# Mutations of an antibody Fv against a Ner DNA-binding protein

The target was the Ner winged helix-turn-helix DNA-binding domain-containing protein of *Methylobrevis pamukkalensis*, or possibly one domain of it.

Target sequence: MVDMQTKTLTPQIPEKPAERRAWIKFQLELRGTTFTGLAAELGVTLQAVSNTAFGRPNNRVEARLAQEIGVPQAALFSEHFDSNGQRIRALSARRRHVTPSTPTHNVEFPEAC

Starting Fv, numbered sequentially along each chain: VH: EVQLVESGGGLVQPKGSLKLSCAASGFTLSLYGMNWVRQAPGKGLEWVARIWSKLFNYVTYYADSVKDRFTISRDDSQSMLYLQMNNLKTEDTAMYYCVRYGTGYWGQGTSVTVSS VL: DIQMTQSPASLSASVGETVTITCRASGNINDKLAWFQQKQGKSPQLLVYNADILQDGVPSRFSGSGSGTQYSLKINSLQPEDFGSYYCQHNDDESSTFGGGTKLEIK

All structures and outcomes described here were computed, and none was measured.

## Heavy-chain Tyr101Phe and light-chain Asn50Gly

Computed against the starting design, heavy-chain Tyr101Phe with light-chain Asn50Gly was negative for binding. Tyr101, in CDR-H3, had rested on target Gly70, Val71 and Pro72, and Asn50, in CDR-L2, on target Ala63. The variant could not be placed reliably, so the cost of losing the hydroxyl could not be separated from that of losing the asparagine side chain.

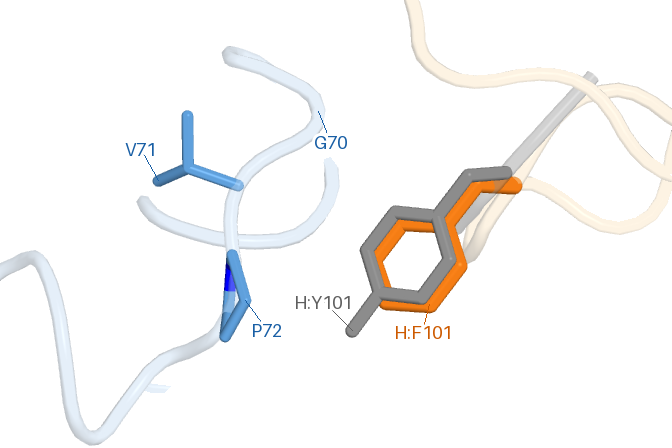
Heavy-chain Tyr101Phe beside target Gly70, Val71 and Pro72, with the old side chain gray, the new one orange and the target blue. Here and below, any dashes link polar atoms that lie close in one sampled model; the text follows the consensus of the predictions, so the two can differ.

## Light-chain Asn28Phe and Asn30Phe

With light-chain Asn28Phe and Asn30Phe in place, predicted binding was weaker than for the starting design. In CDR-L1, Asn28 had hydrogen-bonded to target Gln86, while Asn30 had grazed Gln86 and Arg87. No dependable pose emerged, but phenyl rings, which cannot replace amide hydrogen bonds, probably suited this polar loop poorly.

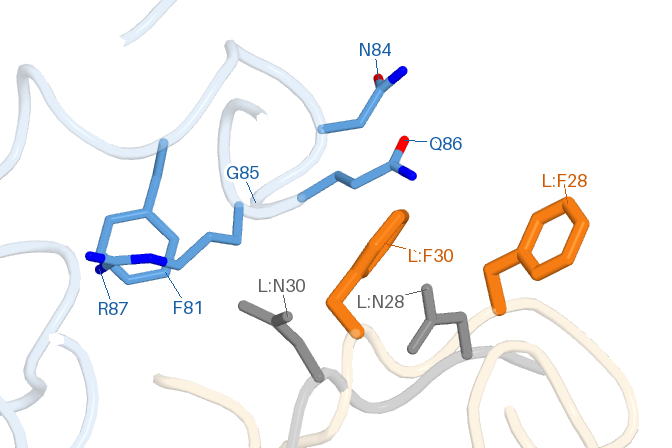
Light-chain Asn28Phe and Asn30Phe near target Gly85, Gln86 and Arg87.

## Heavy-chain Trp52Ile and light-chain Asn28Thr

The model suggested that heavy-chain Trp52Ile with light-chain Asn28Thr left affinity far lower than before. Trp52, in CDR-H2, had lain against target Leu9 and Pro72. The new binding mode was uncertain, although isoleucine lacks the indole's broad face and threonine may have been too short to bond with target Gln86 as Asn28 had.

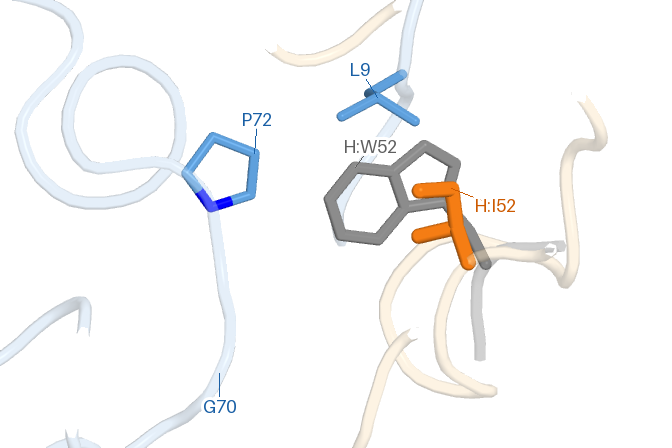
Heavy-chain Trp52Ile, superposed on the earlier pose, with target Leu9, Gly70 and Pro72.

## Heavy-chain Leu31Met and light-chain Tyr49Phe

The takeaway for heavy-chain Leu31Met with light-chain Tyr49Phe was that predicted binding improved. In CDR-H1, Met31 kept the leucine's contact with target Leu30 and Arg31 but lost the backbone hydrogen bond to Arg31. Framework Phe49 stayed against target Arg64 and Gln67, without the tyrosine's bond to Arg64. Heavy-chain Tyr61 also gained packing against target Lys7. Nonpolar fit may have mattered more than the lost bonds, though neither mutation was tested alone. This variant became the working design.

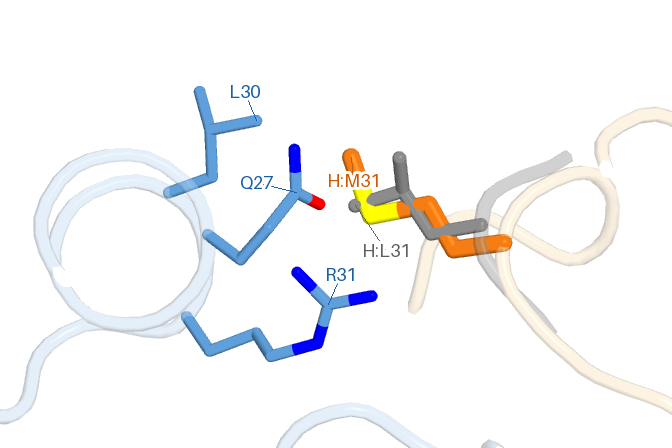
Heavy-chain Leu31Met with target Gln27, Leu30 and Arg31.

## Light-chain Asn30Met and Gln55Tyr

Computed against the working design, light-chain Asn30Met with Gln55Tyr was strongly negative for binding. Asn30 had by now formed a hydrogen bond to target Gln86, and Gln55, in CDR-L2, one to target Gln67. The variant had no trustworthy pose. Replacing these amides with a nonpolar chain and a bulky ring plausibly disrupted both pairings.

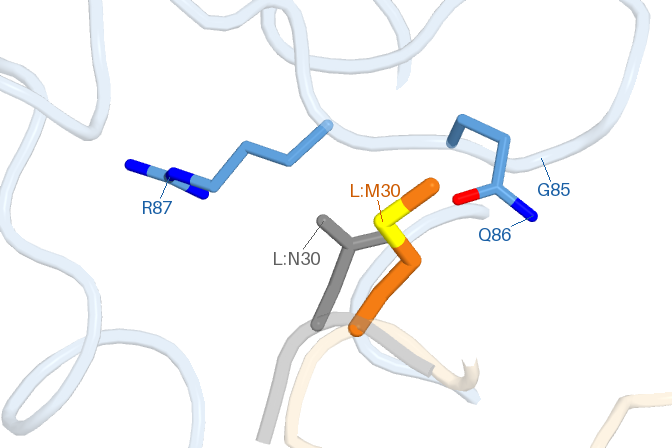
Light-chain Asn30Met, overlaid on the earlier pose, with target Gly85, Gln86 and Arg87.

## Heavy-chain Met31Ser and light-chain Phe49Met

With heavy-chain Met31Ser and light-chain Phe49Met in place, expected binding was much weaker than for the working design. The complex was not modelled with confidence. Serine presumably covered little of target Leu30 and Arg31, while methionine offered no flat ring to target Arg64 and Gln67.

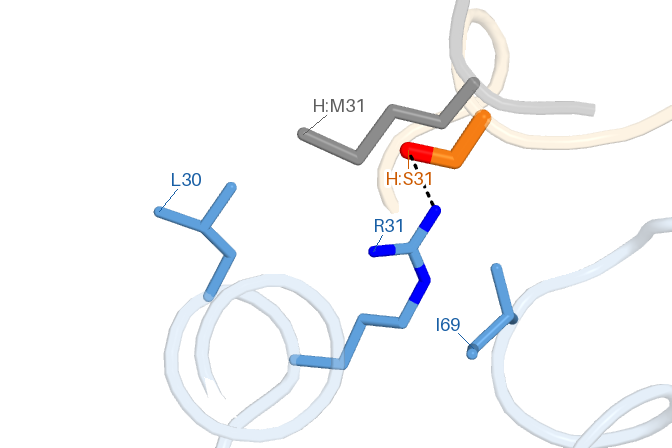
Heavy-chain Met31Ser with target Leu30, Arg31 and Ile69.

## Light-chain Lys32Ala and Glu94Gln

The model suggested that light-chain Lys32Ala with Glu94Gln left affinity far higher than before. Lys32, in CDR-L1, had hydrogen-bonded to target Gln73, whereas alanine made no lasting contact. In CDR-L3, Glu94 had not engaged the target, and glutamine only brushed Lys7. Elsewhere in the light chain, Asn30 gained a bond to the backbone of target Arg87 and Ile53 reached target Leu42, while Gln55 lost its bond to target Gln67.

The mutated residues' own contacts did not explain the gain. Removing a long, charged side chain may have let CDR-L1 settle against the target, but Glu94Gln could also have contributed. Both mutations were carried forward.

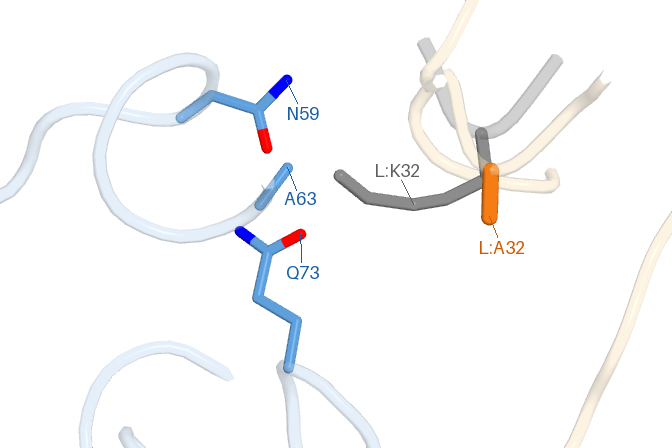
Light-chain Lys32Ala with target Asn59, Ala63 and Gln73.

## Heavy-chain Trp52Tyr and Val59Gln

For heavy-chain Trp52Tyr with Val59Gln, the upshot was that predicted binding deteriorated sharply. Tyr52 retained the tryptophan's contact with target Leu9 but lost Pro72. Gln59, also in CDR-H2, skimmed target Leu9 and Thr10 where valine had made no stable contact. Heavy-chain Met31 regained the backbone bond to target Arg31. The result suggested that a smaller ring could not substitute for the indole on Pro72, although Val59Gln may have shared the cost.

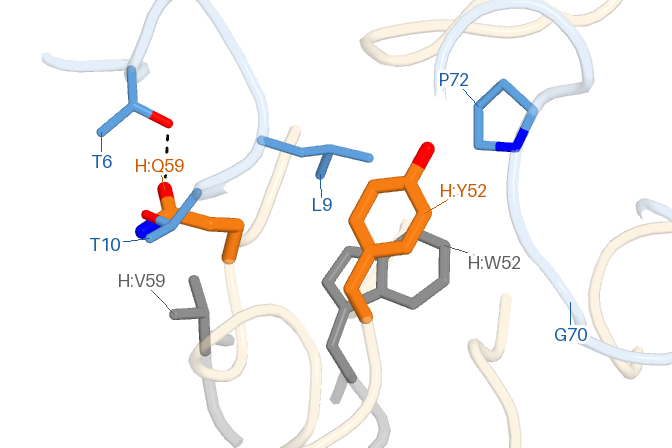
Heavy-chain Trp52Tyr and Val59Gln near target Leu9, Thr10 and Pro72.

## Light-chain Phe49Thr and Asp93Ile

Computed against the working design, light-chain Phe49Thr with Asp93Ile was markedly unfavorable for binding. Thr49 lost target Arg64 and only glanced off Gln67. In CDR-L3, Ile93 kept the aspartate's contact with target Pro72 but not with Leu9. The pose shifted, with heavy-chain Val59 meeting target Leu9 and heavy-chain Met31 bonding through its backbone to target Arg31. These gains apparently could not offset the lost packing.

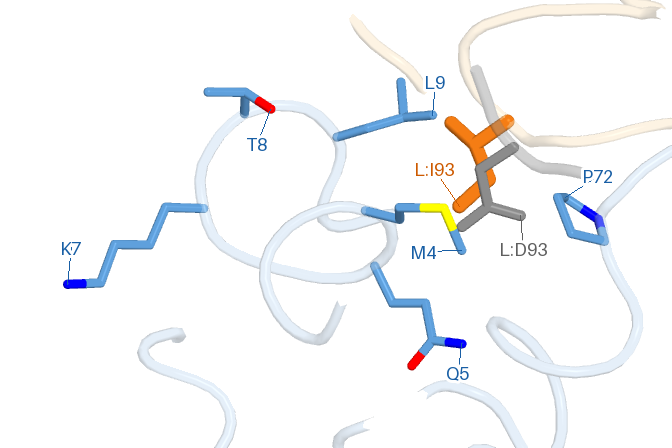
Light-chain Asp93Ile with target Lys7, Thr8, Leu9 and Pro72.

## Light-chain Phe49Gln and Asp92Val

With light-chain Phe49Gln and Asp92Val in place, modelled binding was far weaker than for the working design, and the pose was unresolved. Asp92, in CDR-L3, had made no persistent target contact. Loss of the ring against target Arg64 and Gln67 was therefore the likelier cause, though valine might have disturbed its loop.

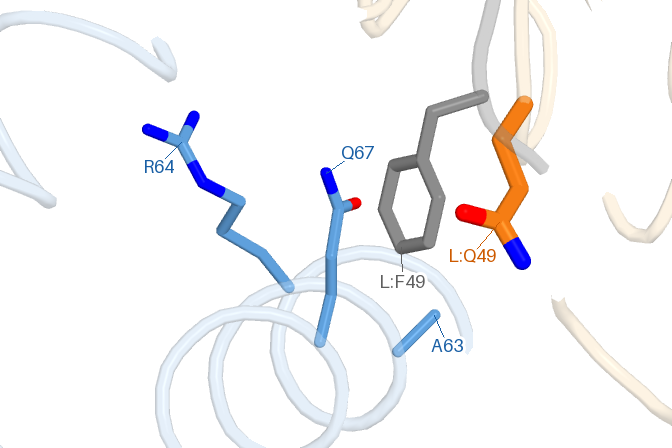
Light-chain Phe49Gln with target Ala63, Arg64 and Gln67.

## Heavy-chain Trp52Asn and light-chain Gln94Ile

The model suggested that heavy-chain Trp52Asn with light-chain Gln94Ile left affinity much lower than before. No reliable placement was found. Gln94 had been only marginally involved with target Lys7, so the loss more probably came from offering a small polar amide to nonpolar target Leu9 and Pro72.

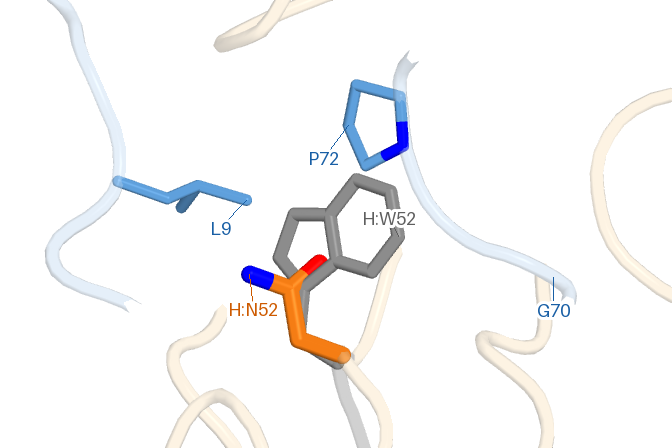
Heavy-chain Trp52Asn, superposed on the earlier pose, with target Leu9, Gly70 and Pro72.

## Heavy-chain Thr103Pro and light-chain Phe49Tyr

The takeaway for heavy-chain Thr103Pro with light-chain Phe49Tyr was that predicted binding deteriorated. Pro103, in CDR-H3, grazed target Gln67 as threonine had. Tyr49 kept the ring's packing and restored the hydrogen bond to target Arg64, but light-chain Asn30 lost its bond to the backbone of target Arg87. The hydroxyl thus brought no evident benefit, although proline may have masked one by constraining the loop.

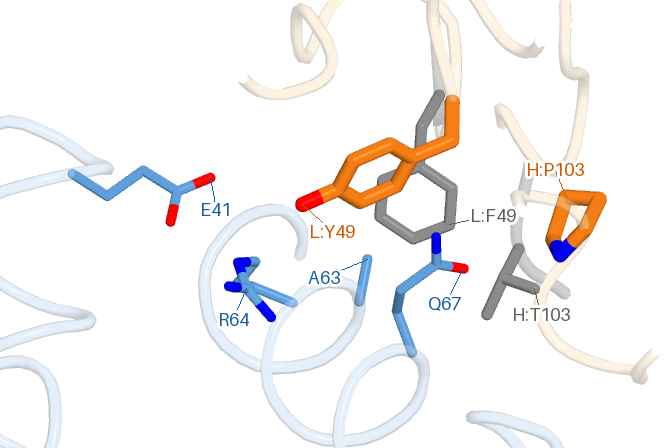
Light-chain Phe49Tyr and heavy-chain Thr103Pro near target Ala63, Arg64 and Gln67.

## Heavy-chain Tyr101Val and light-chain Asp56Asn

Computed against the working design, heavy-chain Tyr101Val with light-chain Asp56Asn was negative for binding. Tyr101 had covered target Gly70 and Val71, whereas valine scarcely reached Gly70. In CDR-L2, Asn56 lay against target Glu41 without the aspartate's charge repulsion. Light-chain Asn30, Gln55 and Gln94 also gained contacts with target Gln86, Gln67 and Thr6, respectively. Losing the ring seemingly outweighed all these changes.

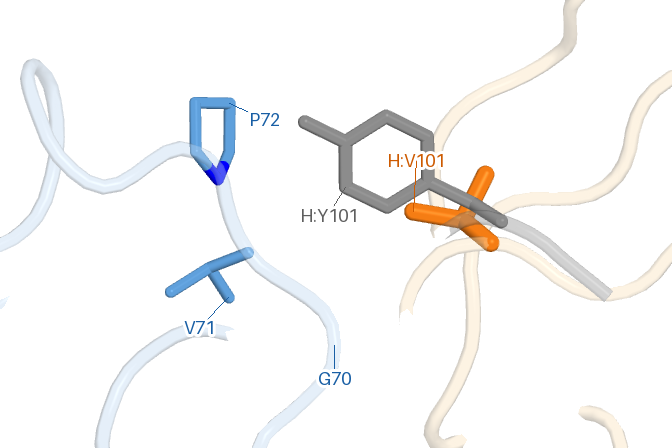
Heavy-chain Tyr101Val with target Gly70, Val71 and Pro72.

## Heavy-chain Ser53Asn and Thr103Ser

With heavy-chain Ser53Asn and Thr103Ser in place, predicted binding was stronger than for the working design. Position 53, in CDR-H2, made no consistent target contact before or after, and Ser103 brushed target Gln67 as threonine had. The hydrogen bond to Gln67 now came from light-chain Gln55 instead of the heavy-chain Gly102 backbone. Heavy-chain Met31 recovered its backbone bond to target Arg31, while light-chain Ile53 left target Leu42. Any benefit appeared indirect, and both mutations were retained.

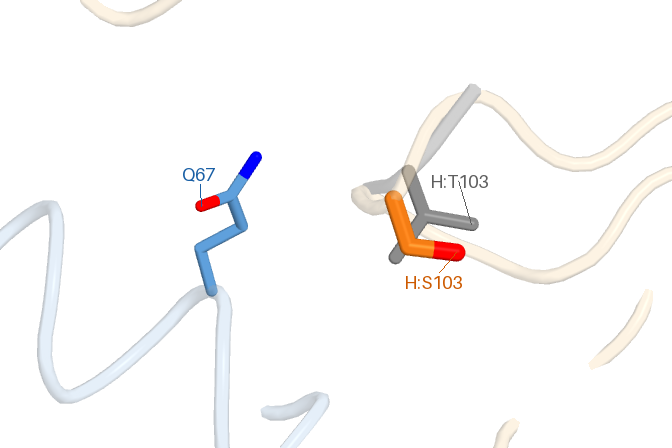
Heavy-chain Thr103Ser beside target Gln67.

## Light-chain Asn91Gln and Asp93Glu

The model suggested that light-chain Asn91Gln with Asp93Glu left affinity about where it was. Position 91, in CDR-L3, remained uninvolved with the target. Glu93 kept the aspartate's contact with target Pro72 and extended to Leu9. Lengthening both side chains without changing their chemistry seemed to be tolerated, but the working design was left as it stood.

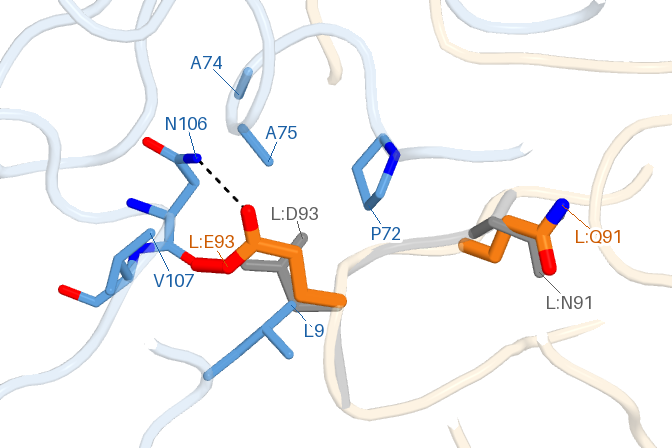
Light-chain Asp93Glu and Asn91Gln near target Leu9, Pro72 and Ala75, with the previous binder overlaid on the new pose.

## The resulting design

The best design carried heavy-chain Leu31Met, Ser53Asn and Thr103Ser with light-chain Lys32Ala, Tyr49Phe and Glu94Gln. It was predicted to bind far better than the starting Fv, through a confidently modelled interface.

Final sequence: VH: EVQLVESGGGLVQPKGSLKLSCAASGFTLSMYGMNWVRQAPGKGLEWVARIWNKLFNYVTYYADSVKDRFTISRDDSQSMLYLQMNNLKTEDTAMYYCVRYGSGYWGQGTSVTVSS VL: DIQMTQSPASLSASVGETVTITCRASGNINDALAWFQQKQGKSPQLLVFNADILQDGVPSRFSGSGSGTQYSLKINSLQPEDFGSYYCQHNDDQSSTFGGGTKLEIK

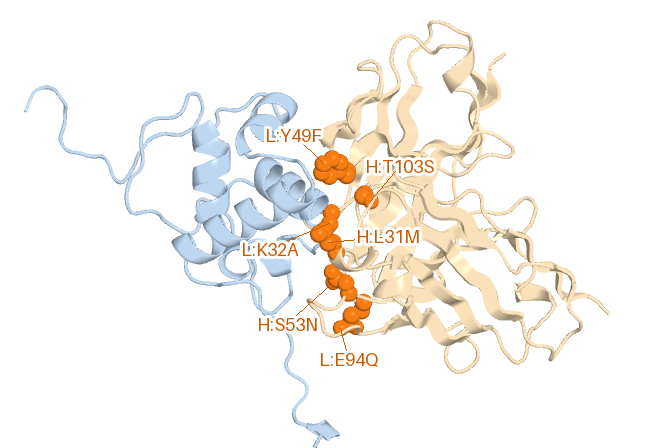
The whole final complex, with the target pale blue, the binder pale orange and side chains that differ from the start as orange spheres.

## What the target wanted from a binder

Because mutations came in pairs, preferences at single positions remained inferences. The predictions favored large aromatics around the target's Gly70–Pro72 loop, supplied by heavy-chain Trp52, Phe56 and Tyr101, with Tyr32 alongside. They also favored a ring at light-chain 49, apparently best as phenylalanine, against target Ala63, Arg64 and Gln67. Sizeable nonpolar side chains suited heavy-chain Met31, on target Leu30 and Arg31, and heavy-chain Leu55, on target Ile13 and Trp23.

At polar sites, the predictions favored amides: light-chain Asn28 and Asn30 for the target's Gly85–Arg87 loop, and light-chain Gln55 for target Gln67. In the final model, light-chain Asp31 also bonded to target Asn59, and light-chain Asp52 formed a salt bridge with target Arg60. Alanine at light-chain 32 together with glutamine at 94 was preferred to the original charged residues.

The changes to avoid, by these predictions, were shrinking or removing the rings at heavy-chain 52 and 101 or light-chain 49, and replacing the hydrogen-bonding amides with bulky nonpolar side chains.